Designing a nanobody against a bacterial plasmid stabilization system protein

Target sequence: MNPYLPKYEKLFYRNLQRYASLRDRIQRCVERVIADPYSQTEFLGDVTGKLNLKGCRSIRINRNFRIIFVICEECRRIPGCEYCFCEGLPDNTVVFLTVGPHEKAYDMK

Starting nanobody, numbered sequentially along its chain: QVQLQESGGGLVQPGGSLRLSCAASGTDDIILGMGWYRQAPGKERELVASILLPTIKQYAESVEGRFTISRDNVKNTLYLQMNSLKPEDTAMYYCRDEYTESWGQGTQVTVSS

Computed backbone of the complex, before any changes:
Amino acid sequence: MNPYLPKYEKLFYRNLQRYASLRDRIQRCVERVIADPYSQTEFLGDVTGKLNLKGCRSIRINRNFRIIFVICEECRRIPGCEYCFCEGLPDNTVVFLTVGPHEKAYDMK
Amino acid sequence: QVQLQESGGGLVQPGGSLRLSCAASGTDDIILGMGWYRQAPGKERELVASILLPTIKQYAESVEGRFTISRDNVKNTLYLQMNSLKPEDTAMYYCRDEYTESWGQGTQVTVSS
């Protein structure tokens, strides 16, 4: 399986700076997602709360921290996916949206 | 605001090597996501290599196996080791802070016999 092309949104970079003590764990999770974004990741269907994360996926860093990302070929097939960061990007691309504690990650904060 | 300064370009014969440097200043933080881009005359600027954190590296297909991106976190300096250079590698090379989207001024690499 060819590794995925990674892209990173500004919020992901900001929170990567913010959570310095977790960078080694975040790095390992990012590497796993790039290698196979469907394996051991959670597909987010309709999500109650402040944001509609339909079409996104998450992976756990530890008990409280999550990375939120999209797989571009998956997101494009899902009607109502509001996080269309995949415009102009090829299939086999993963866009990392944010990282943080559960509450902030699911609010895209 | 971050300031980026490239150096290390020059004229080299085919098969030769160069090491580009990009010194970052104007920030106390380690710049976690950086890349090297290049632009040949009449062409669009293209990604050559990028790095996020110490181990997540990406290369353009045309340079894979010949170029190596690395970073010195203490000096906040990005490097591009370019081996087995070809005339097709001739371009202005720029470094970029991927978070702030800041660009350096560029350093010229010219590969010709």

All structures and binding changes here come from computer prediction, not from measurement.

Round 1. In the starting binder, G33 grazes target Y13, P54 grazes target Q27, and Y99 rests against target K10 and Y13. Would G33E, P54E and Y99E be a step backward? No, the prediction is a step forward, and this variant becomes the running best. E33 packs against target Y8 and hydrogen-bonds to Y13, E54 makes a backbone hydrogen bond to Q27, and E99 keeps contact with Y13. Binder L32 trades target R23 for Y13, which binder L52 leaves. The added hydrogen bonds may explain the gain, though no replacement can take sole credit.

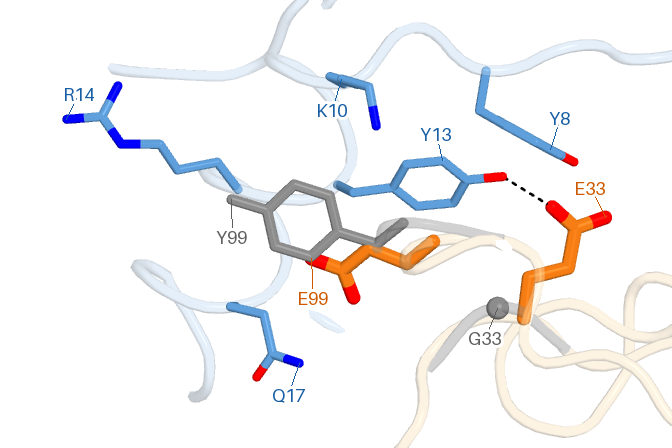
Y99E and G33E near target Y8, K10 and Y13, with old side chains gray, new ones orange and target residues blue. Here and below, any dashes link polar atoms that lie close in one sampled model; only those that persist from model to model count as bonds in the text.

Round 2. Binder I30 makes a backbone hydrogen bond to target Q17, L53 lies against target L16, R23 and Q27, and Q58 against target P6. Do I30S, L53V and Q58V improve or worsen predicted binding? They worsen it greatly. V58 still meets P6, but S30 and V53 hardly reach the target. The hydrogen bonds from binder E54 to Q27 and binder T55 to target E31 also disappear. Valine may be too short to fill leucine's place, loosening the neighbouring loop.

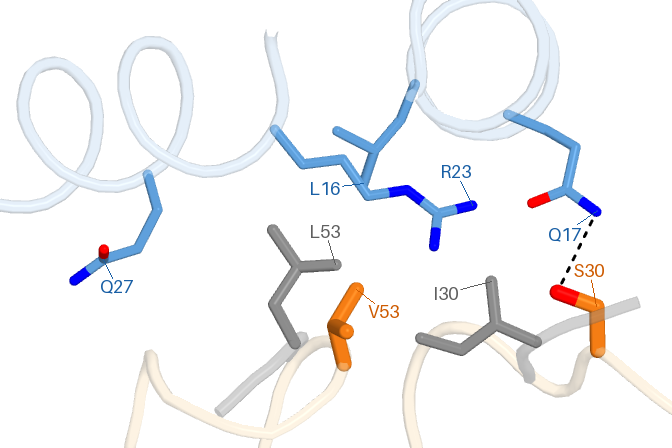
L53V and I30S beside target L16, Q17, R23 and Q27.

Round 3. Binder L32 covers target Y13, L16 and Q17, while I56 covers target Q27, V30 and E31. How would you characterise the effect of L32M and I56T? Neutral: predicted binding is about unaltered, and neither is kept. M32 retains leucine's partners. T56 leaves V30 but hydrogen-bonds to Q27 and E31. Binder L52 gains a backbone hydrogen bond to Q27 as E54 and T55 lose theirs, so gains and losses may cancel.

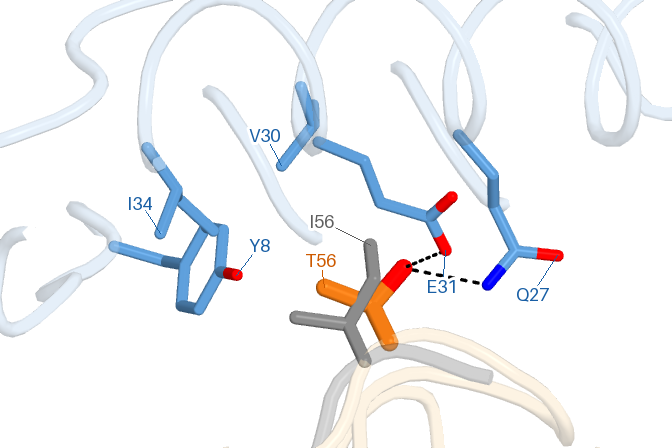
I56T beside target Q27, V30 and E31.

Round 4. Binder I30 bonds through its backbone to target Q17, L32 meets target Y13, L16 and Q17, and L52 meets target Y8 and L16. Does the I30L, L32F, L52I variant retain less affinity than the running best? Yes, it is predicted to retain far less. The model cannot place it reliably, so its contacts are unknown. All three replacements are hydrophobic, which suggests that shape matters as well as greasiness.

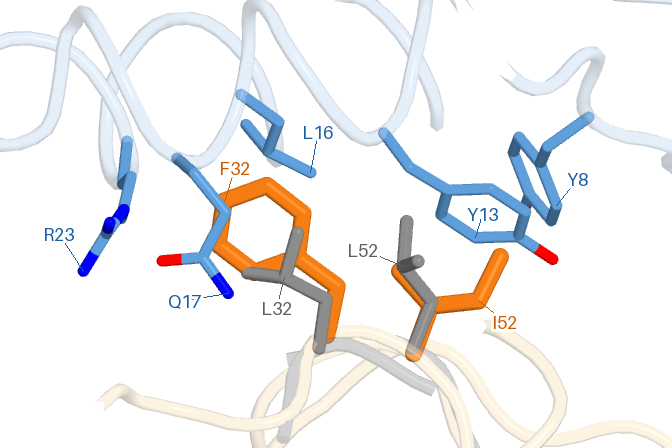
L32F and L52I overlaid on the running best's pose, near target Y8, Y13, L16 and Q17.

Round 5. Binder D29 leans on target Q17, and L53 on target L16, R23 and Q27. Is the D29G, L53Y variant expected to bind less or more avidly than the running best? Much less avidly. No dependable pose emerges. A tyrosine ring may be too large for leucine's space, and glycine may make the first binding loop, CDR1, too flexible.

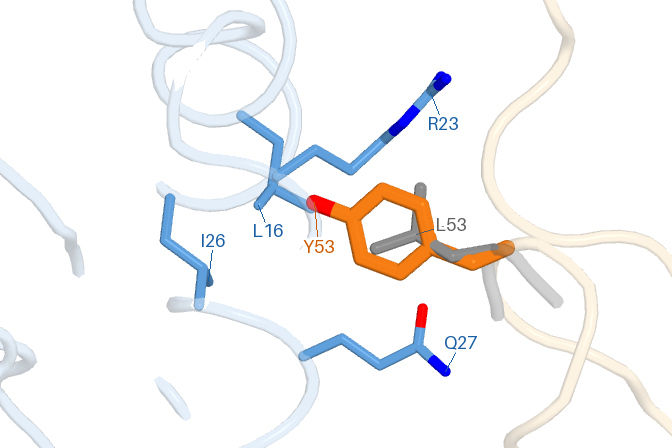
L53Y beside target L16, R23 and Q27.

Round 6. Binder D29 contacts target Q17, E99 contacts target Y13, and E101 has no consistent partner. What happens if we go with D29F, E99R and E101M? Predicted binding gets much weaker, and the binder's placement becomes uncertain. The variant removes three acidic side chains and puts a positive one near target K10 and R14, so charge repulsion is a possible cause.

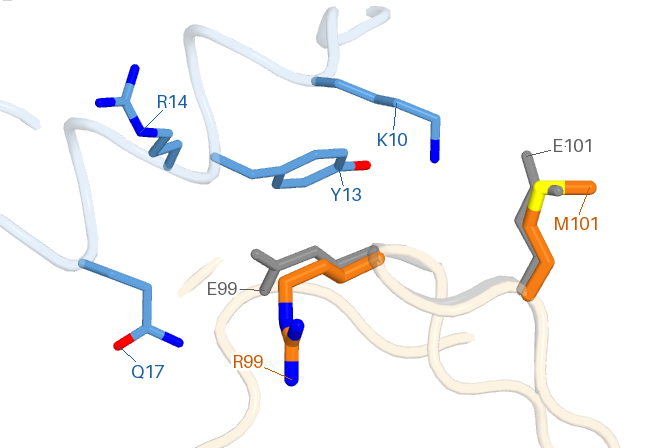
E99R and E101M overlaid on the running best's pose, near target K10, Y13 and R14.

Round 7. Binder L52 sits against target Y8 and L16, and L53 against target L16, R23 and Q27. Would L52Y and L53R be a step backward? Yes, predicted binding worsens sharply, with no trustworthy pose. Both replacements bring larger, more polar groups to the hydrophobic surface around L16, and the arginine might also repel target R23.

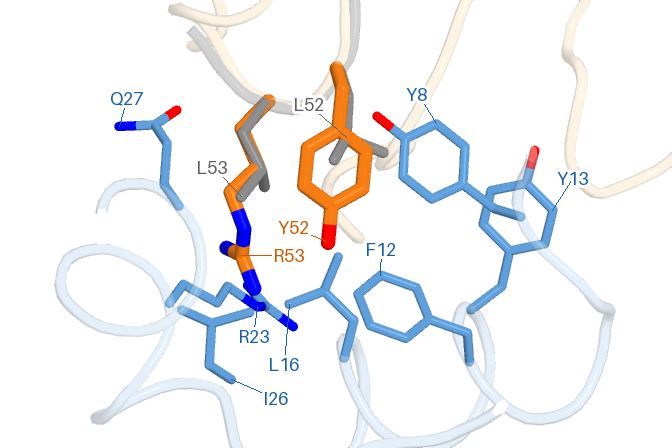
L52Y and L53R overlaid on the running best's pose, near target Y8, L16, R23 and Q27.

Round 8. Binder D29 touches target Q17, while L53 spans target L16, R23 and Q27. Can you tell whether D29P and L53S improve or worsen binding? They are predicted to worsen it severely. The model finds no convincing arrangement. Serine would offer little of leucine's nonpolar surface, and proline could distort CDR1.

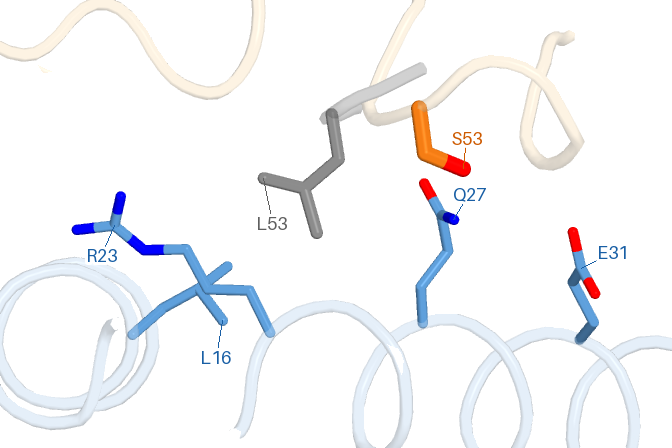
L53S overlaid on the running best's pose, near target L16, R23 and Q27.

Round 9. Binder E33 packs against target Y8 and hydrogen-bonds to target Y13, and L53 meets target L16, R23 and Q27. How would you describe the effect of E33Q and L53I? Strongly unfavourable: predicted binding suffers, and the pose is unresolved. Both changes look mild, but glutamine lacks glutamate's charge and isoleucine branches closer to the backbone than leucine. Either difference could matter.

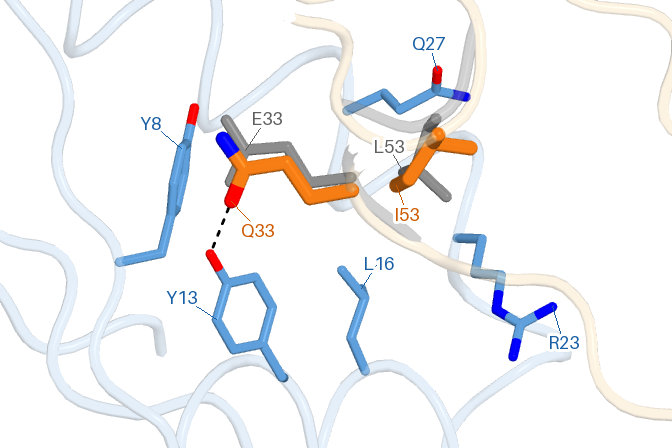
L53I and E33Q beside target Y8, Y13, L16, R23 and Q27.

Round 10. Binder L52 contacts target Y8 and L16. Binder T55 packs against target Q27 and hydrogen-bonds to it and to target E31. Does the L52A, T55S variant retain less affinity than the running best? Yes, far less in the prediction, which settles on no reliable pose. Serine keeps threonine's hydroxyl, but both replacements remove carbon atoms, so lost packing is a plausible explanation.

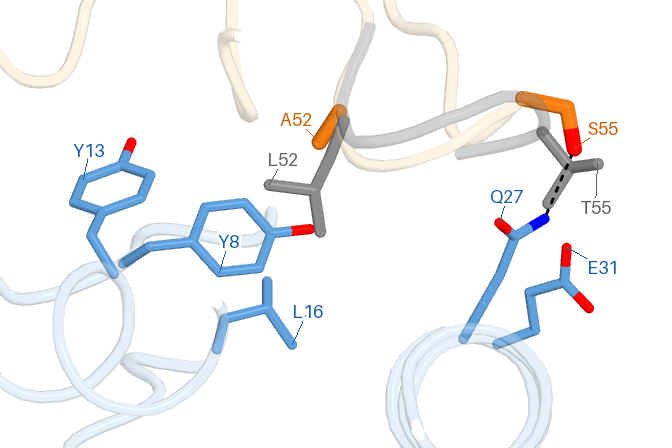
T55S and L52A beside target Y8, L16, Q27 and E31.

Round 11. Binder L32 lies on target Y13, L16 and Q17, and L52 on target Y8 and L16. May I ask whether the L32G, L52I variant should bind less or more avidly than the running best? Far less avidly, according to the model, which cannot position it with confidence. Removing one leucine side chain and reshaping the other probably leaves target L16 poorly covered.

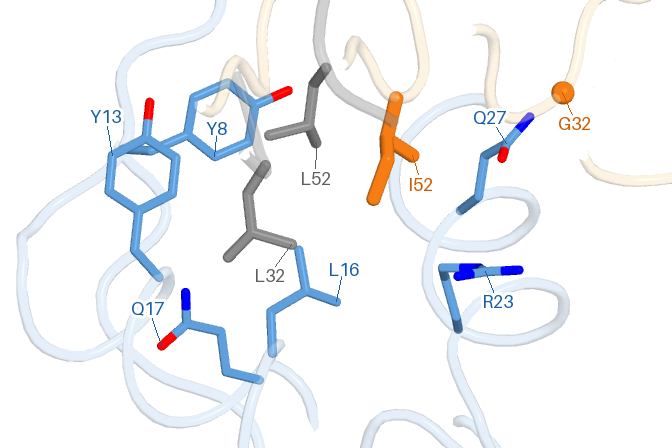
L52I and L32G beside target Y8, Y13, L16 and Q17.

Round 12. Binder D29 rests on target Q17, whereas M34 makes no lasting contact with the target. What happens with D29S and M34L? Predicted binding improves, and both are carried into the new running best. S29 only brushes Q17, and L34 still has no steady partner. The contacts do not explain the gain, which might come from a change in how CDR1 is supported.

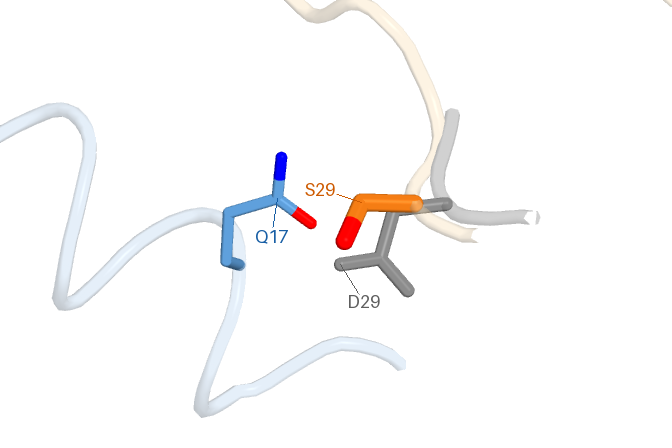
D29S beside target Q17.

Round 13. Binder I30 has its backbone hydrogen bond to target Q17, I56 meets target Q27, V30 and E31, and E99 meets target Y13. Would I30L, I56F and E99D set the binder back? Yes, predicted binding falls steeply, and no credible pose remains. Phenylalanine may crowd the target helix carrying V30, while the shorter aspartate may struggle to reach Y13.

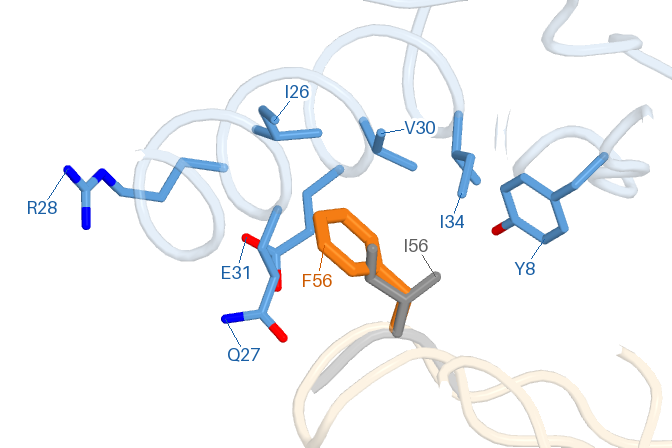
I56F overlaid on the running best's pose, near target Q27, V30 and E31.

Round 14. Binder I30 bonds to target Q17, I56 packs against target Q27, V30 and E31, and E98 skims target Y13. Do I30S, I56N and E98V improve or worsen binding? The model has them worsening it greatly. S30 keeps the Q17 bond and adds one to target R23, N56 bonds to the backbone of Q27 while packing on Q27 and V30, and V98 still skims Y13. However, binder E54 and T55 lose their backbone bonds to Q27, and T55 its bond to E31. The new hydrogen bonds apparently fail to compensate.

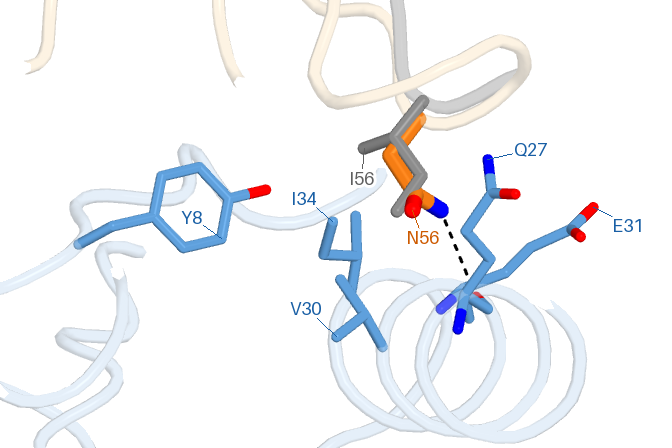
I56N beside target Q27, V30 and E31.

Round 15. Binder Q58 packs against target P6, and E99 against target Y13. How would you characterise Q58V and E99W? Favourable: predicted binding improves, and this variant becomes the running best. V58 reaches target L5 as well as P6. W99 spreads across target Y13, R14 and Q17 and makes a backbone hydrogen bond to K10, although binder I30 loses its bond to Q17. Broader packing at both sites probably outweighs that loss. Q58V also appeared in round 2, so the setback there may have come from the other replacements.

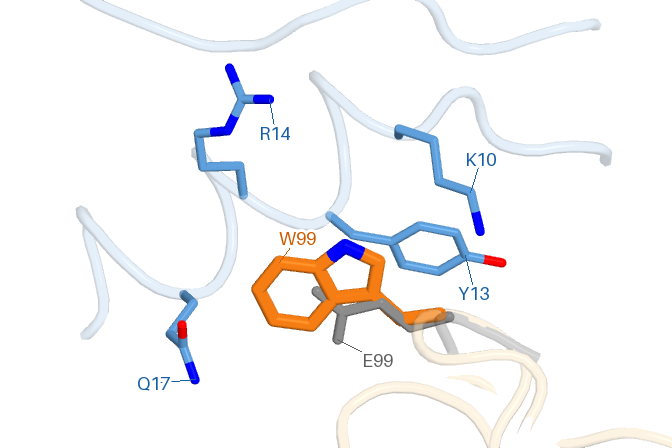
E99W beside target K10, Y13, R14 and Q17.

Round 16. Binder I30 now just grazes target R23, while W99 covers target Y13, R14 and Q17 and bonds to K10. Does the I30F, W99Y variant retain less affinity than the running best? No, it is predicted to retain about the same, and it is not adopted. F30 packs against R23. Y99 keeps the backbone bond and packs on K10 and Y13, leaving R14 and Q17. Either the smaller ring suffices or F30 makes up the difference.

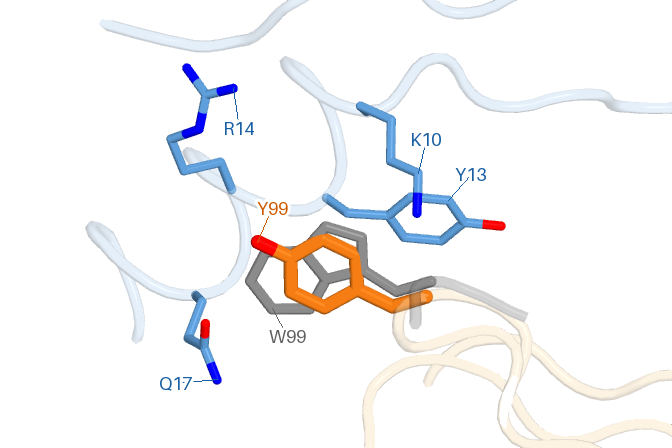
W99Y beside target K10, Y13, R14 and Q17.

Round 17. Binder L32 touches target Y13, L16 and Q17, E33 engages target Y8 and Y13, and I56 touches target Q27, V30 and E31. Is the L32V, E33M, I56L variant expected to bind less or more avidly than the running best? Much less avidly, with no well-defined pose. Methionine cannot reproduce glutamate's hydrogen bond to Y13, and the other replacements may spoil the packing.

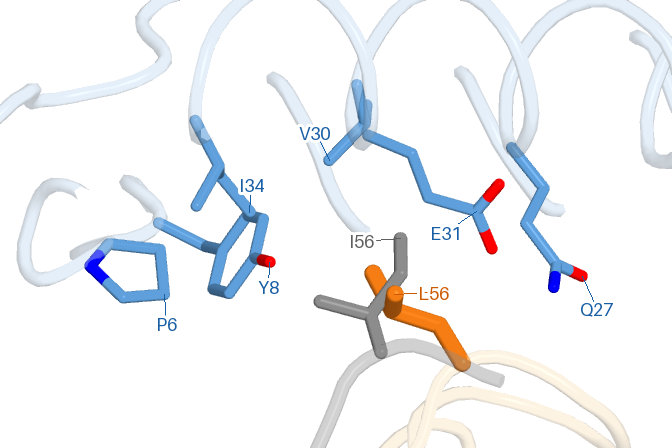
I56L beside target Q27, V30 and E31.

Round 18. Binder L53 lies against target L16, R23 and Q27, and I56 against target Q27, V30 and E31. What happens if we choose L53P and I56L? Predicted binding gets far weaker, and the model cannot seat the binder reliably. Proline may bend the second binding loop, CDR2, away from Q27, while leucine at 56 lacks the branching near the backbone that isoleucine and threonine share.

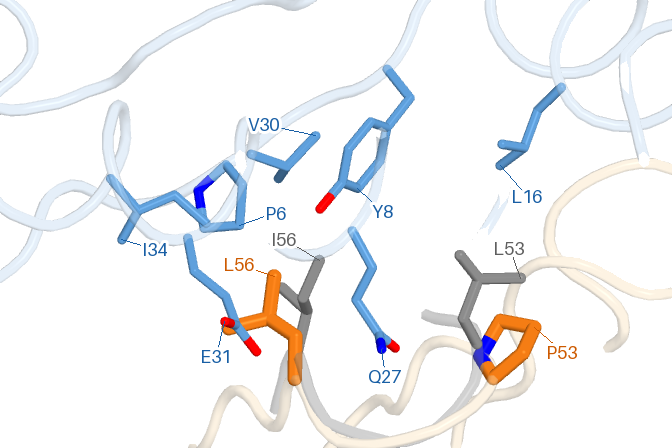
I56L and L53P overlaid on the running best's pose, near target L16, Q27, V30 and E31.

The overall best is the round 15 design, which carries D29S, G33E, M34L, P54E, Q58V and Y99W relative to the start. It is predicted to bind far better than the starting nanobody, with a confidently modelled interface that also includes a salt bridge from binder E101 to target K10.

Final sequence: QVQLQESGGGLVQPGGSLRLSCAASGTDSIILELGWYRQAPGKERELVASILLETIKVYAESVEGRFTISRDNVKNTLYLQMNSLKPEDTAMYYCRDEWTESWGQGTQVTVSS

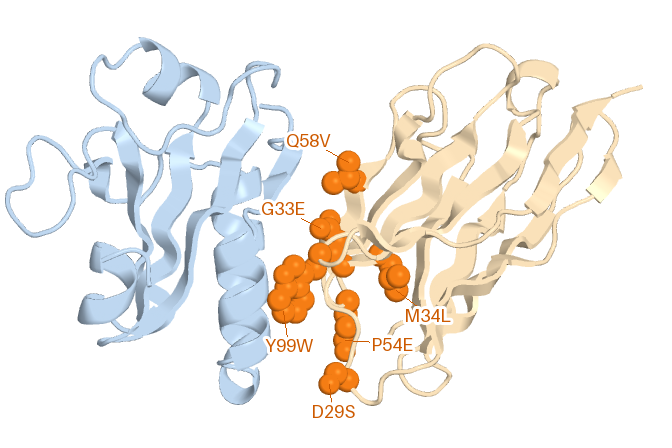
The whole final complex, with the target pale blue, the binder pale orange and side chains that differ from the start as orange spheres.

The predictions favour a binder that covers target L16 and its neighbours with leucines at 32, 52 and 53, although methionine appears tolerable at 32. They favour E33 against target Y8 and Y13, and a CDR2 in which E54 and T55 hydrogen-bond to target Q27, T55 also bonds to E31, and I56 packs against V30. Threonine at 56 appears tolerable too. At the edges, they favour a small hydrophobic residue at binder 58 for target L5 and P6, an aromatic ring at 99 for Y13, and glutamate at 101 for K10.

They argue against resizing or reshaping L52 and L53, giving up E33, disturbing the CDR2 hydrogen bonds without compensation, and possibly placing positive charge near target K10, R14 or R23. Because replacements always came in groups, each of these preferences remains an inference.